# Side-chain swaps in a nanobody against a bacterial methyltransferase

The target is a bacterial SET domain-containing protein-lysine N-methyltransferase.

Target sequence: MKRVTVKVSKIQGKGVYALENIKKGEIVLEINDSHAVKDPSKLTKYQHEYECDYLADGKIVLMQPPERHINHSCDSSTYVKTIEGKRKVFAMKDIKKGDEITYDYSINGYNDGTFDCHCGSKNCRGVYQGNFFKLPKDLQIRYLPYLDNWFVKEHENEIDRLTRKH

Starting nanobody, numbered sequentially like the target: QVQLVESGGGLVQAGGSLRLSCAASGSISSFRMLGWYRQAPGKQRELVAVIVNGKNTYYADSVEGRSTISSDNAKNTVYLQLSSLKPEDTAVYYCNARNFTPRGYGYAYEYWGQGTQVTVSS

All structures and outcomes here are computed predictions about the interface, not measurements.

## 1. Asn56Arg

What does Asn56Arg do in the binder's CDR2? The modelled interface improves. Asn56 hydrogen-bonded to the backbone of target Gly58. Arginine gives up that bond but lies against both Gly58 and Lys59, probably helped by its length, while binder Tyr58 picks up a bond to the Gly58 backbone. This variant becomes the reference, the best design so far, on which the next swap is made.

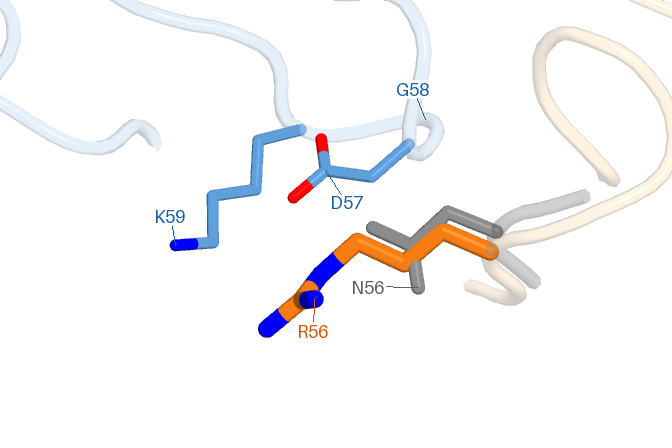
Asn56Arg beside target Asp57, Gly58 and Lys59, with the old side chain gray, the new one orange and target residues blue. Only one of the repeated predictions is pictured each time, with dashes for its possible hydrogen bonds; the text follows the consensus of the predictions, so the two can differ.

## 2. Tyr109Ala

How does Tyr109Ala fare in CDR3? The calculation favors it. The ring rested on target Gly113, whereas alanine bonds through its backbone to target Asp112. Binder Asn99 and Tyr107 gain hydrogen bonds to target Asp112 and Thr114, respectively, suggesting that less bulk lets the loop settle. Ala109 joins the reference.

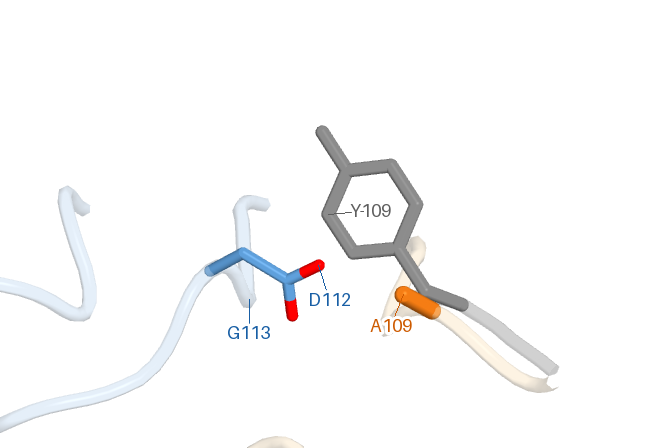
Tyr109Ala with target Asp112 and Gly113.

## 3. Tyr107Leu

What follows from Tyr107Leu, also in CDR3? Predicted affinity is lower. Leucine touches target Glu49, but the backbone bond from position 107 to target Thr114 disappears, as does binder Asn99's bond to target Asp112. Tyrosine may help hold the loop in place, and it stays.

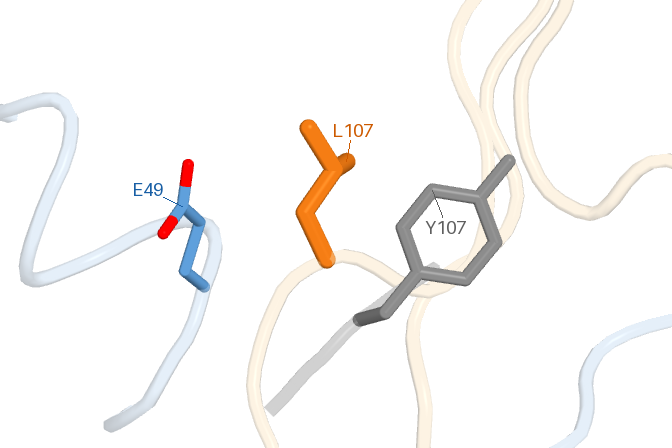
Tyr107Leu near target Glu49, with the old binder overlaid on the new pose.

## 4. Arg98Gln

How does the CDR3 swap Arg98Gln compare with the reference? It gives a poorer predicted binder. Arginine only grazed target Glu49, and glutamine makes no lasting contact. Neighboring binder Asn99 loses its hold on target Asn111 and Asp112, so Arg98 may support the loop or offer useful charge near an acidic surface.

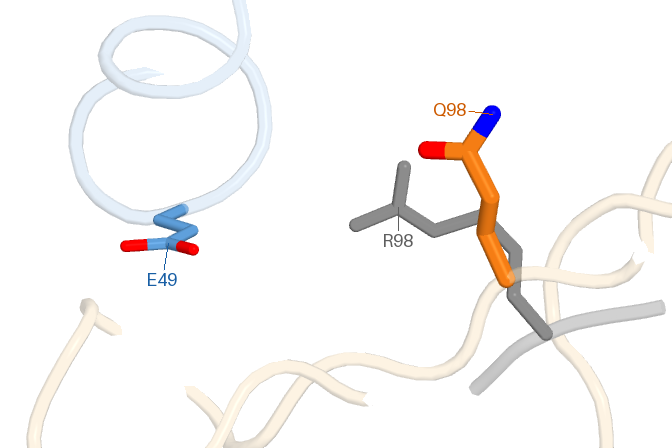
Arg98Gln near target Glu49.

## 5. Arg56Asn and Ala109Asp

What happens when Arg56Asn is paired with Ala109Asp? The modelled interface deteriorates sharply. Binder position 56 loses target Lys59, and binder Tyr58 loses its bonds to the target backbone. Asp109 only brushes target Asp112, where alanine had a backbone bond. Repulsion between the aspartates is plausible, but the pair also undoes a favored swap, so the cost cannot be apportioned.

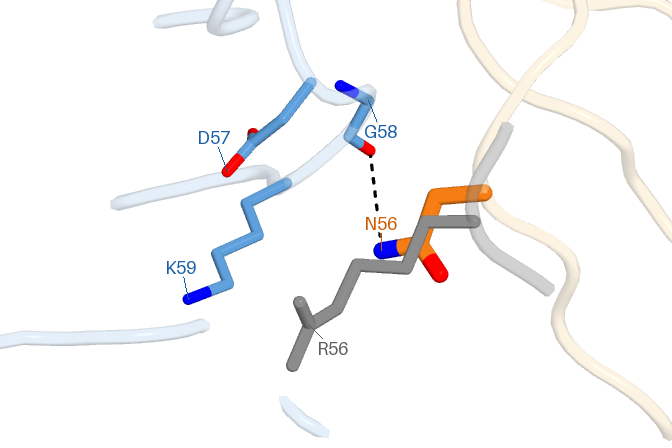
Arg56Asn with target Asp57, Gly58 and Lys59.

## 6. Val50Tyr

What is the effect of Val50Tyr in CDR2? The calculation strongly disfavors it. Valine scarcely reached target Pro40. Tyrosine presses against Pro40 and Ile60, but the binder shifts, and its Leu47 and Lys55 leave target Ser41 and Asp57. The ring seems to fit only by displacing the nanobody.

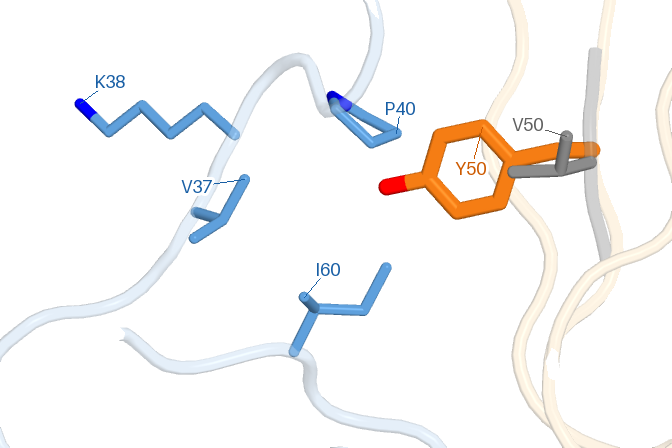
Val50Tyr with target Val37, Lys38, Pro40 and Ile60.

## 7. Asn99Tyr

Where does Asn99Tyr in CDR3 leave the design? Predicted affinity drops. Asparagine touched target Asn111 and bonded to Asp112; tyrosine lies on Asp112 and Gly113 and bonds to the Asp112 backbone. Further along, binder Gly104 loses its backbone bond to target Glu49, so the ring may disturb the loop.

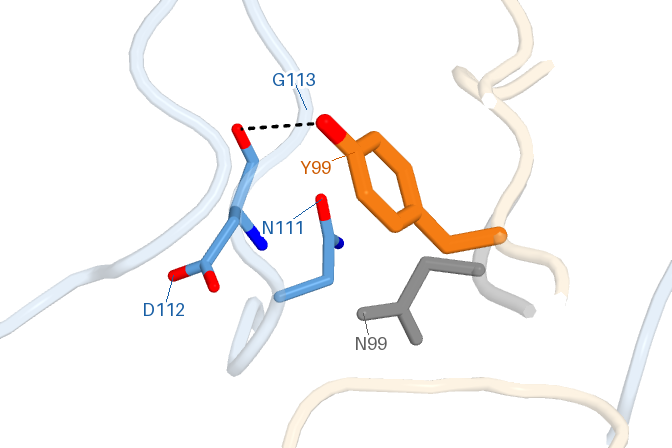
Asn99Tyr with target Asn111, Asp112 and Gly113.

## 8. Tyr58Leu and Tyr107Phe

How do Tyr58Leu in CDR2 and Tyr107Phe in CDR3 work together? They make a much poorer predicted binder. Tyr58 covered target Pro40 and Ile60 and bonded to the backbone of Gly58 and Ile60, while Tyr107 had a backbone bond to target Thr114. Neither replacement keeps a stable contact, and the binder moves. Tyr58 had more to lose, but neither swap is isolated here.

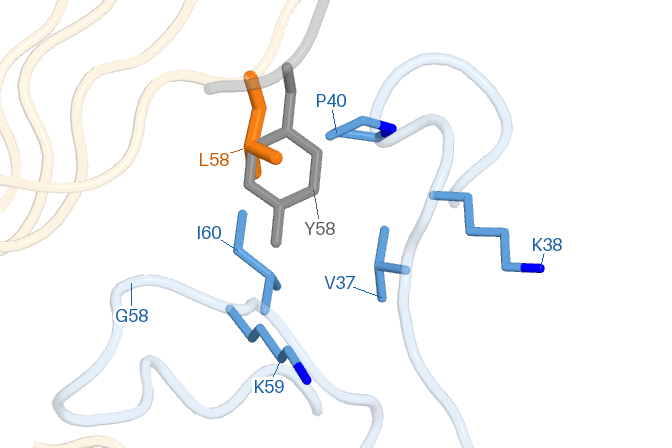
Tyr58Leu with target Pro40, Gly58, Lys59 and Ile60.

## 9. Thr101Tyr and Tyr105Arg

What comes of combining Thr101Tyr and Tyr105Arg in CDR3? Predicted affinity is higher. Threonine touched only target Gly113, whereas Tyr101 spans Gly113 to Phe115 and bonds to the Thr114 backbone. Binder position 105 trades packing against target Gln12 and Phe115 for hydrogen bonds to target Asn71 and Tyr105. Binder Arg103 also gains a salt bridge to target Asp53. The credit belongs to the pair, and both swaps enter the reference.

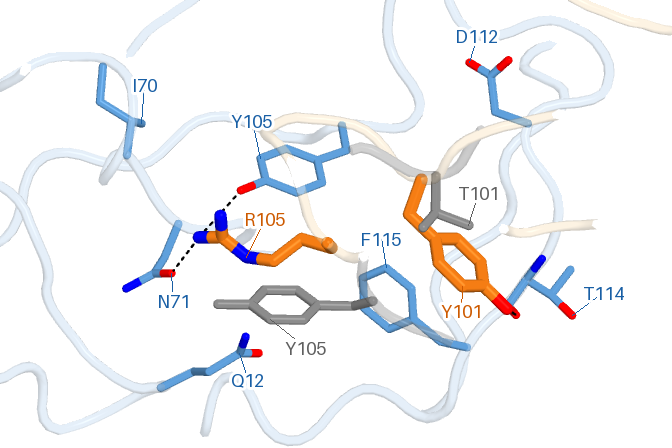
Thr101Tyr and Tyr105Arg with target Gln12, Asn71, Tyr105, Thr114 and Phe115.

## 10. Tyr101Ser

With Arg105 in place, what does Tyr101Ser do? The modelled interface deteriorates. Serine merely skims the target stretch from Gly113 to Phe115 that tyrosine covered, and the bond to Thr114 goes. Binder Arg103 also loses its salt bridge to target Asp53. Tyr101 thus contributes in this setting, probably through its broad ring.

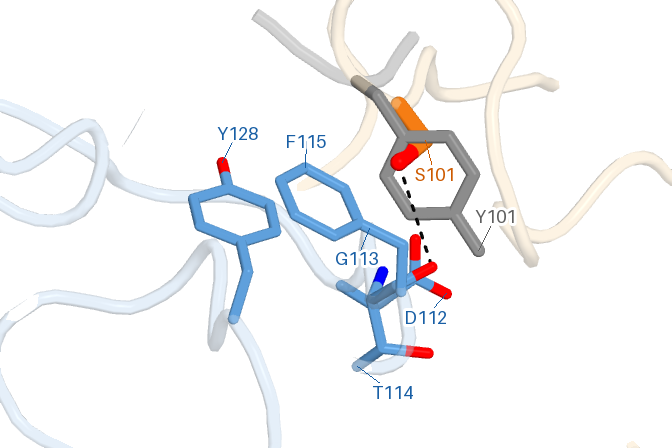
Tyr101Ser with target Gly113, Thr114, Phe115 and Tyr128.

## 11. Arg32Phe

How does CDR1 respond to Arg32Phe? Predicted affinity is essentially unchanged. Arginine lay against target Tyr54, bonded to its backbone and formed a salt bridge with target Asp112. Phenylalanine packs against Tyr54 and Leu55, apparently making up for the lost polar contacts. The reference keeps Arg32.

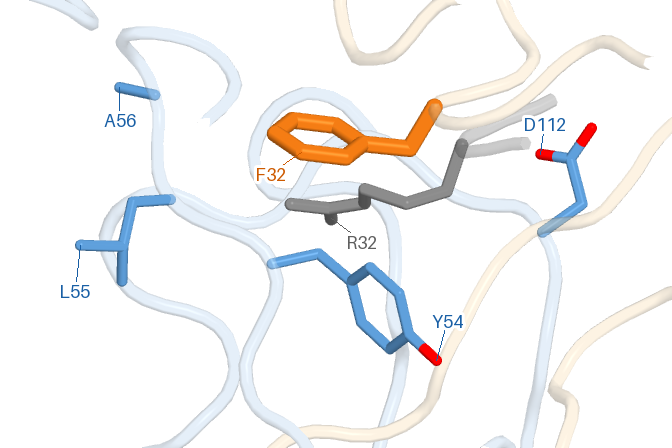
Arg32Phe with target Tyr54, Leu55 and Asp112.

## 12. Gly106Lys

What does the calculation make of Gly106Lys in CDR3? It is heavily disfavored. Glycine bonded backbone to backbone with target Glu49. Lysine only rests against that residue, without a salt bridge, and neighboring binder Tyr107 loses its packing there. The loop may need glycine's small size or backbone freedom.

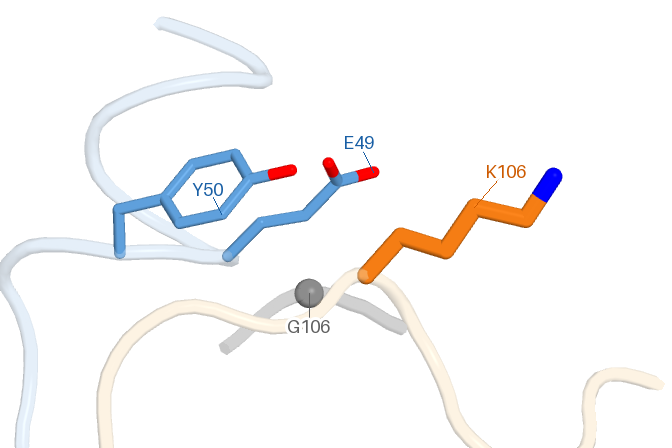
Gly106Lys with target Glu49 and Tyr50.

## 13. Tyr107Arg

What results from Tyr107Arg? The variant is a far poorer predicted binder. In the current reference, Tyr107 lies against target Glu49 and bonds to it through the binder backbone. Arginine keeps the packing and replaces that bond with a salt bridge. In the framework, binder Leu47 loses target Pro40, and binder Asp61 loses its salt bridge to target Lys42. The local contacts do not readily explain so large a drop.

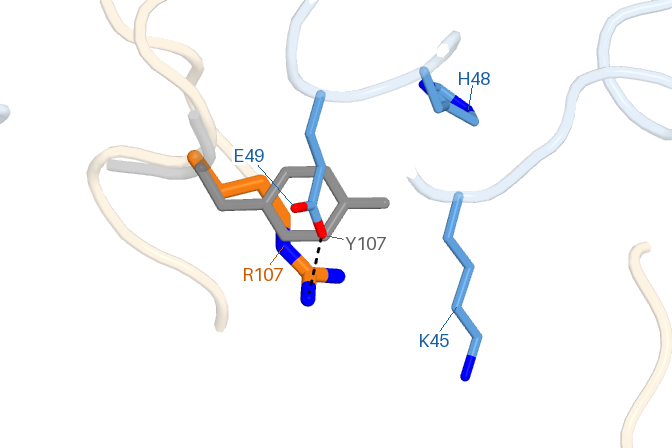
Tyr107Arg with target Lys45, His48 and Glu49.

## 14. Tyr107Glu

And the opposite charge, Tyr107Glu? Predicted affinity falls steeply. Glutamate keeps neither of tyrosine's contacts with target Glu49, the binder shifts, and its Arg32 and Val52 lose contacts with target Tyr54. Repulsion may contribute, but leucine and arginine also fared poorly, so loss of the tyrosine itself is the likelier common cause.

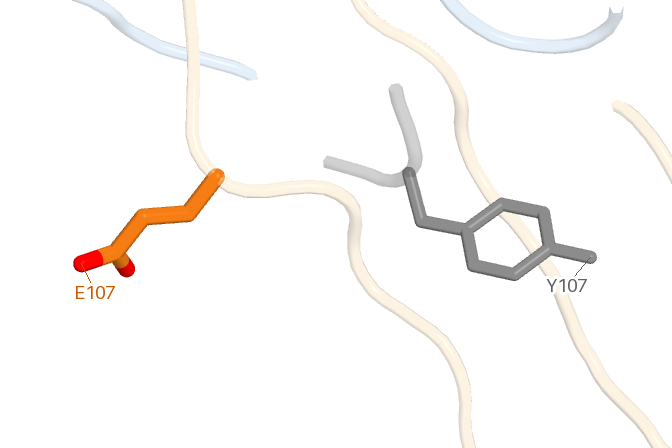
Tyr107Glu, with the old binder overlaid on the new pose and no target residue near enough to draw.

## 15. Val52Tyr

How does Val52Tyr affect CDR2? The calculation strongly disfavors it. Valine nestled among target Tyr54, Gly58 and Ile60. With tyrosine, no reliable binding arrangement emerges, so the new contacts are unknown. Crowding is a reasonable guess.

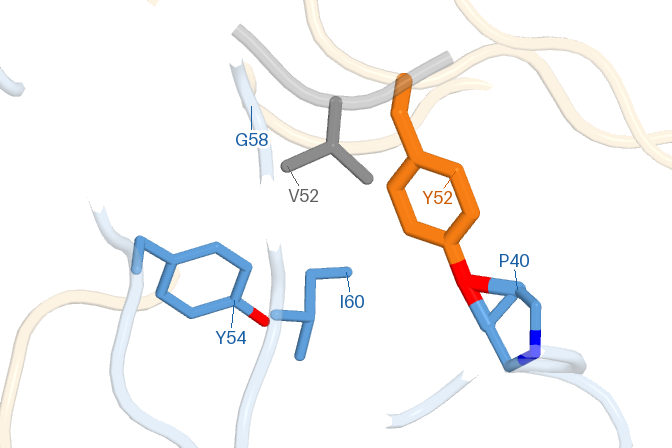
Val52Tyr with target Pro40, Tyr54, Gly58 and Ile60.

## 16. Tyr101Val and Tyr107Glu

What happens when Tyr101Val accompanies Tyr107Glu? The modelled interface deteriorates greatly, and the binder shifts. Valine still touches target Gly113 and Phe115 but loses Thr114. Glu107 leaves target Glu49 and barely reaches Thr114. Since Tyr107Glu alone was very costly, valine's share is uncertain.

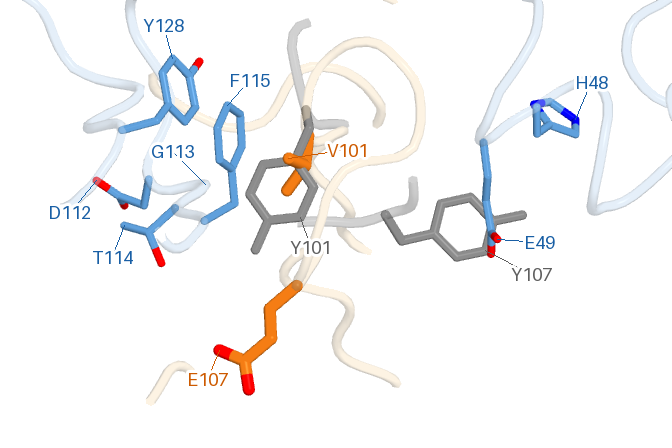
Tyr101Val and Tyr107Glu with target Glu49, Gly113, Thr114 and Phe115.

## What the predictions favor

The best design is variant 9, carrying Asn56Arg, Thr101Tyr, Tyr105Arg and Tyr109Ala. It is a far better predicted binder than the start, and its interface is modelled with confidence.

Final nanobody: QVQLVESGGGLVQAGGSLRLSCAASGSISSFRMLGWYRQAPGKQRELVAVIVNGKRTYYADSVEGRSTISSDNAKNTVYLQLSSLKPEDTAVYYCNARNFYPRGRGYAAEYWGQGTQVTVSS

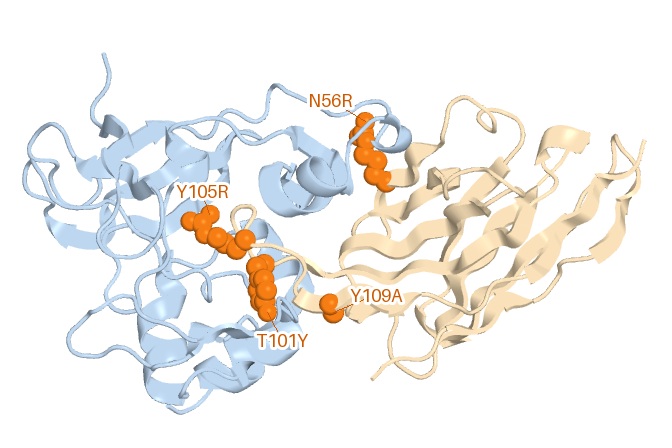
The final complex, with the target pale blue, the binder pale orange and the changed side chains as orange spheres.

In CDR2, the predictions favor compact valines at 50 and 52 and a long arginine at 56, lying along target Gly58 and Lys59. Binder Tyr58 supplies both packing and hydrogen bonds around target Ile60, though it was swapped only within a pair. In CDR1, either arginine or phenylalanine at 32 suits target Tyr54.

In CDR3, they favor tyrosine at 101 across target Gly113 to Phe115, together with Arg105 bonding to target Asn71 and Tyr105. Binder Gly106 and Tyr107 hold target Glu49, while Arg98, Asn99 and a small Ala109 appear to support the loop. Binder Phe100, Pro102 and Arg103 also carry contacts but were never varied.

The calculation disfavors tyrosine at binder positions 50, 52, 99 and 109, serine at 101, lysine at 106, and every replacement tried at 107. Added packing or a new salt bridge is no assurance of a better predicted binder when established contacts are lost along the way.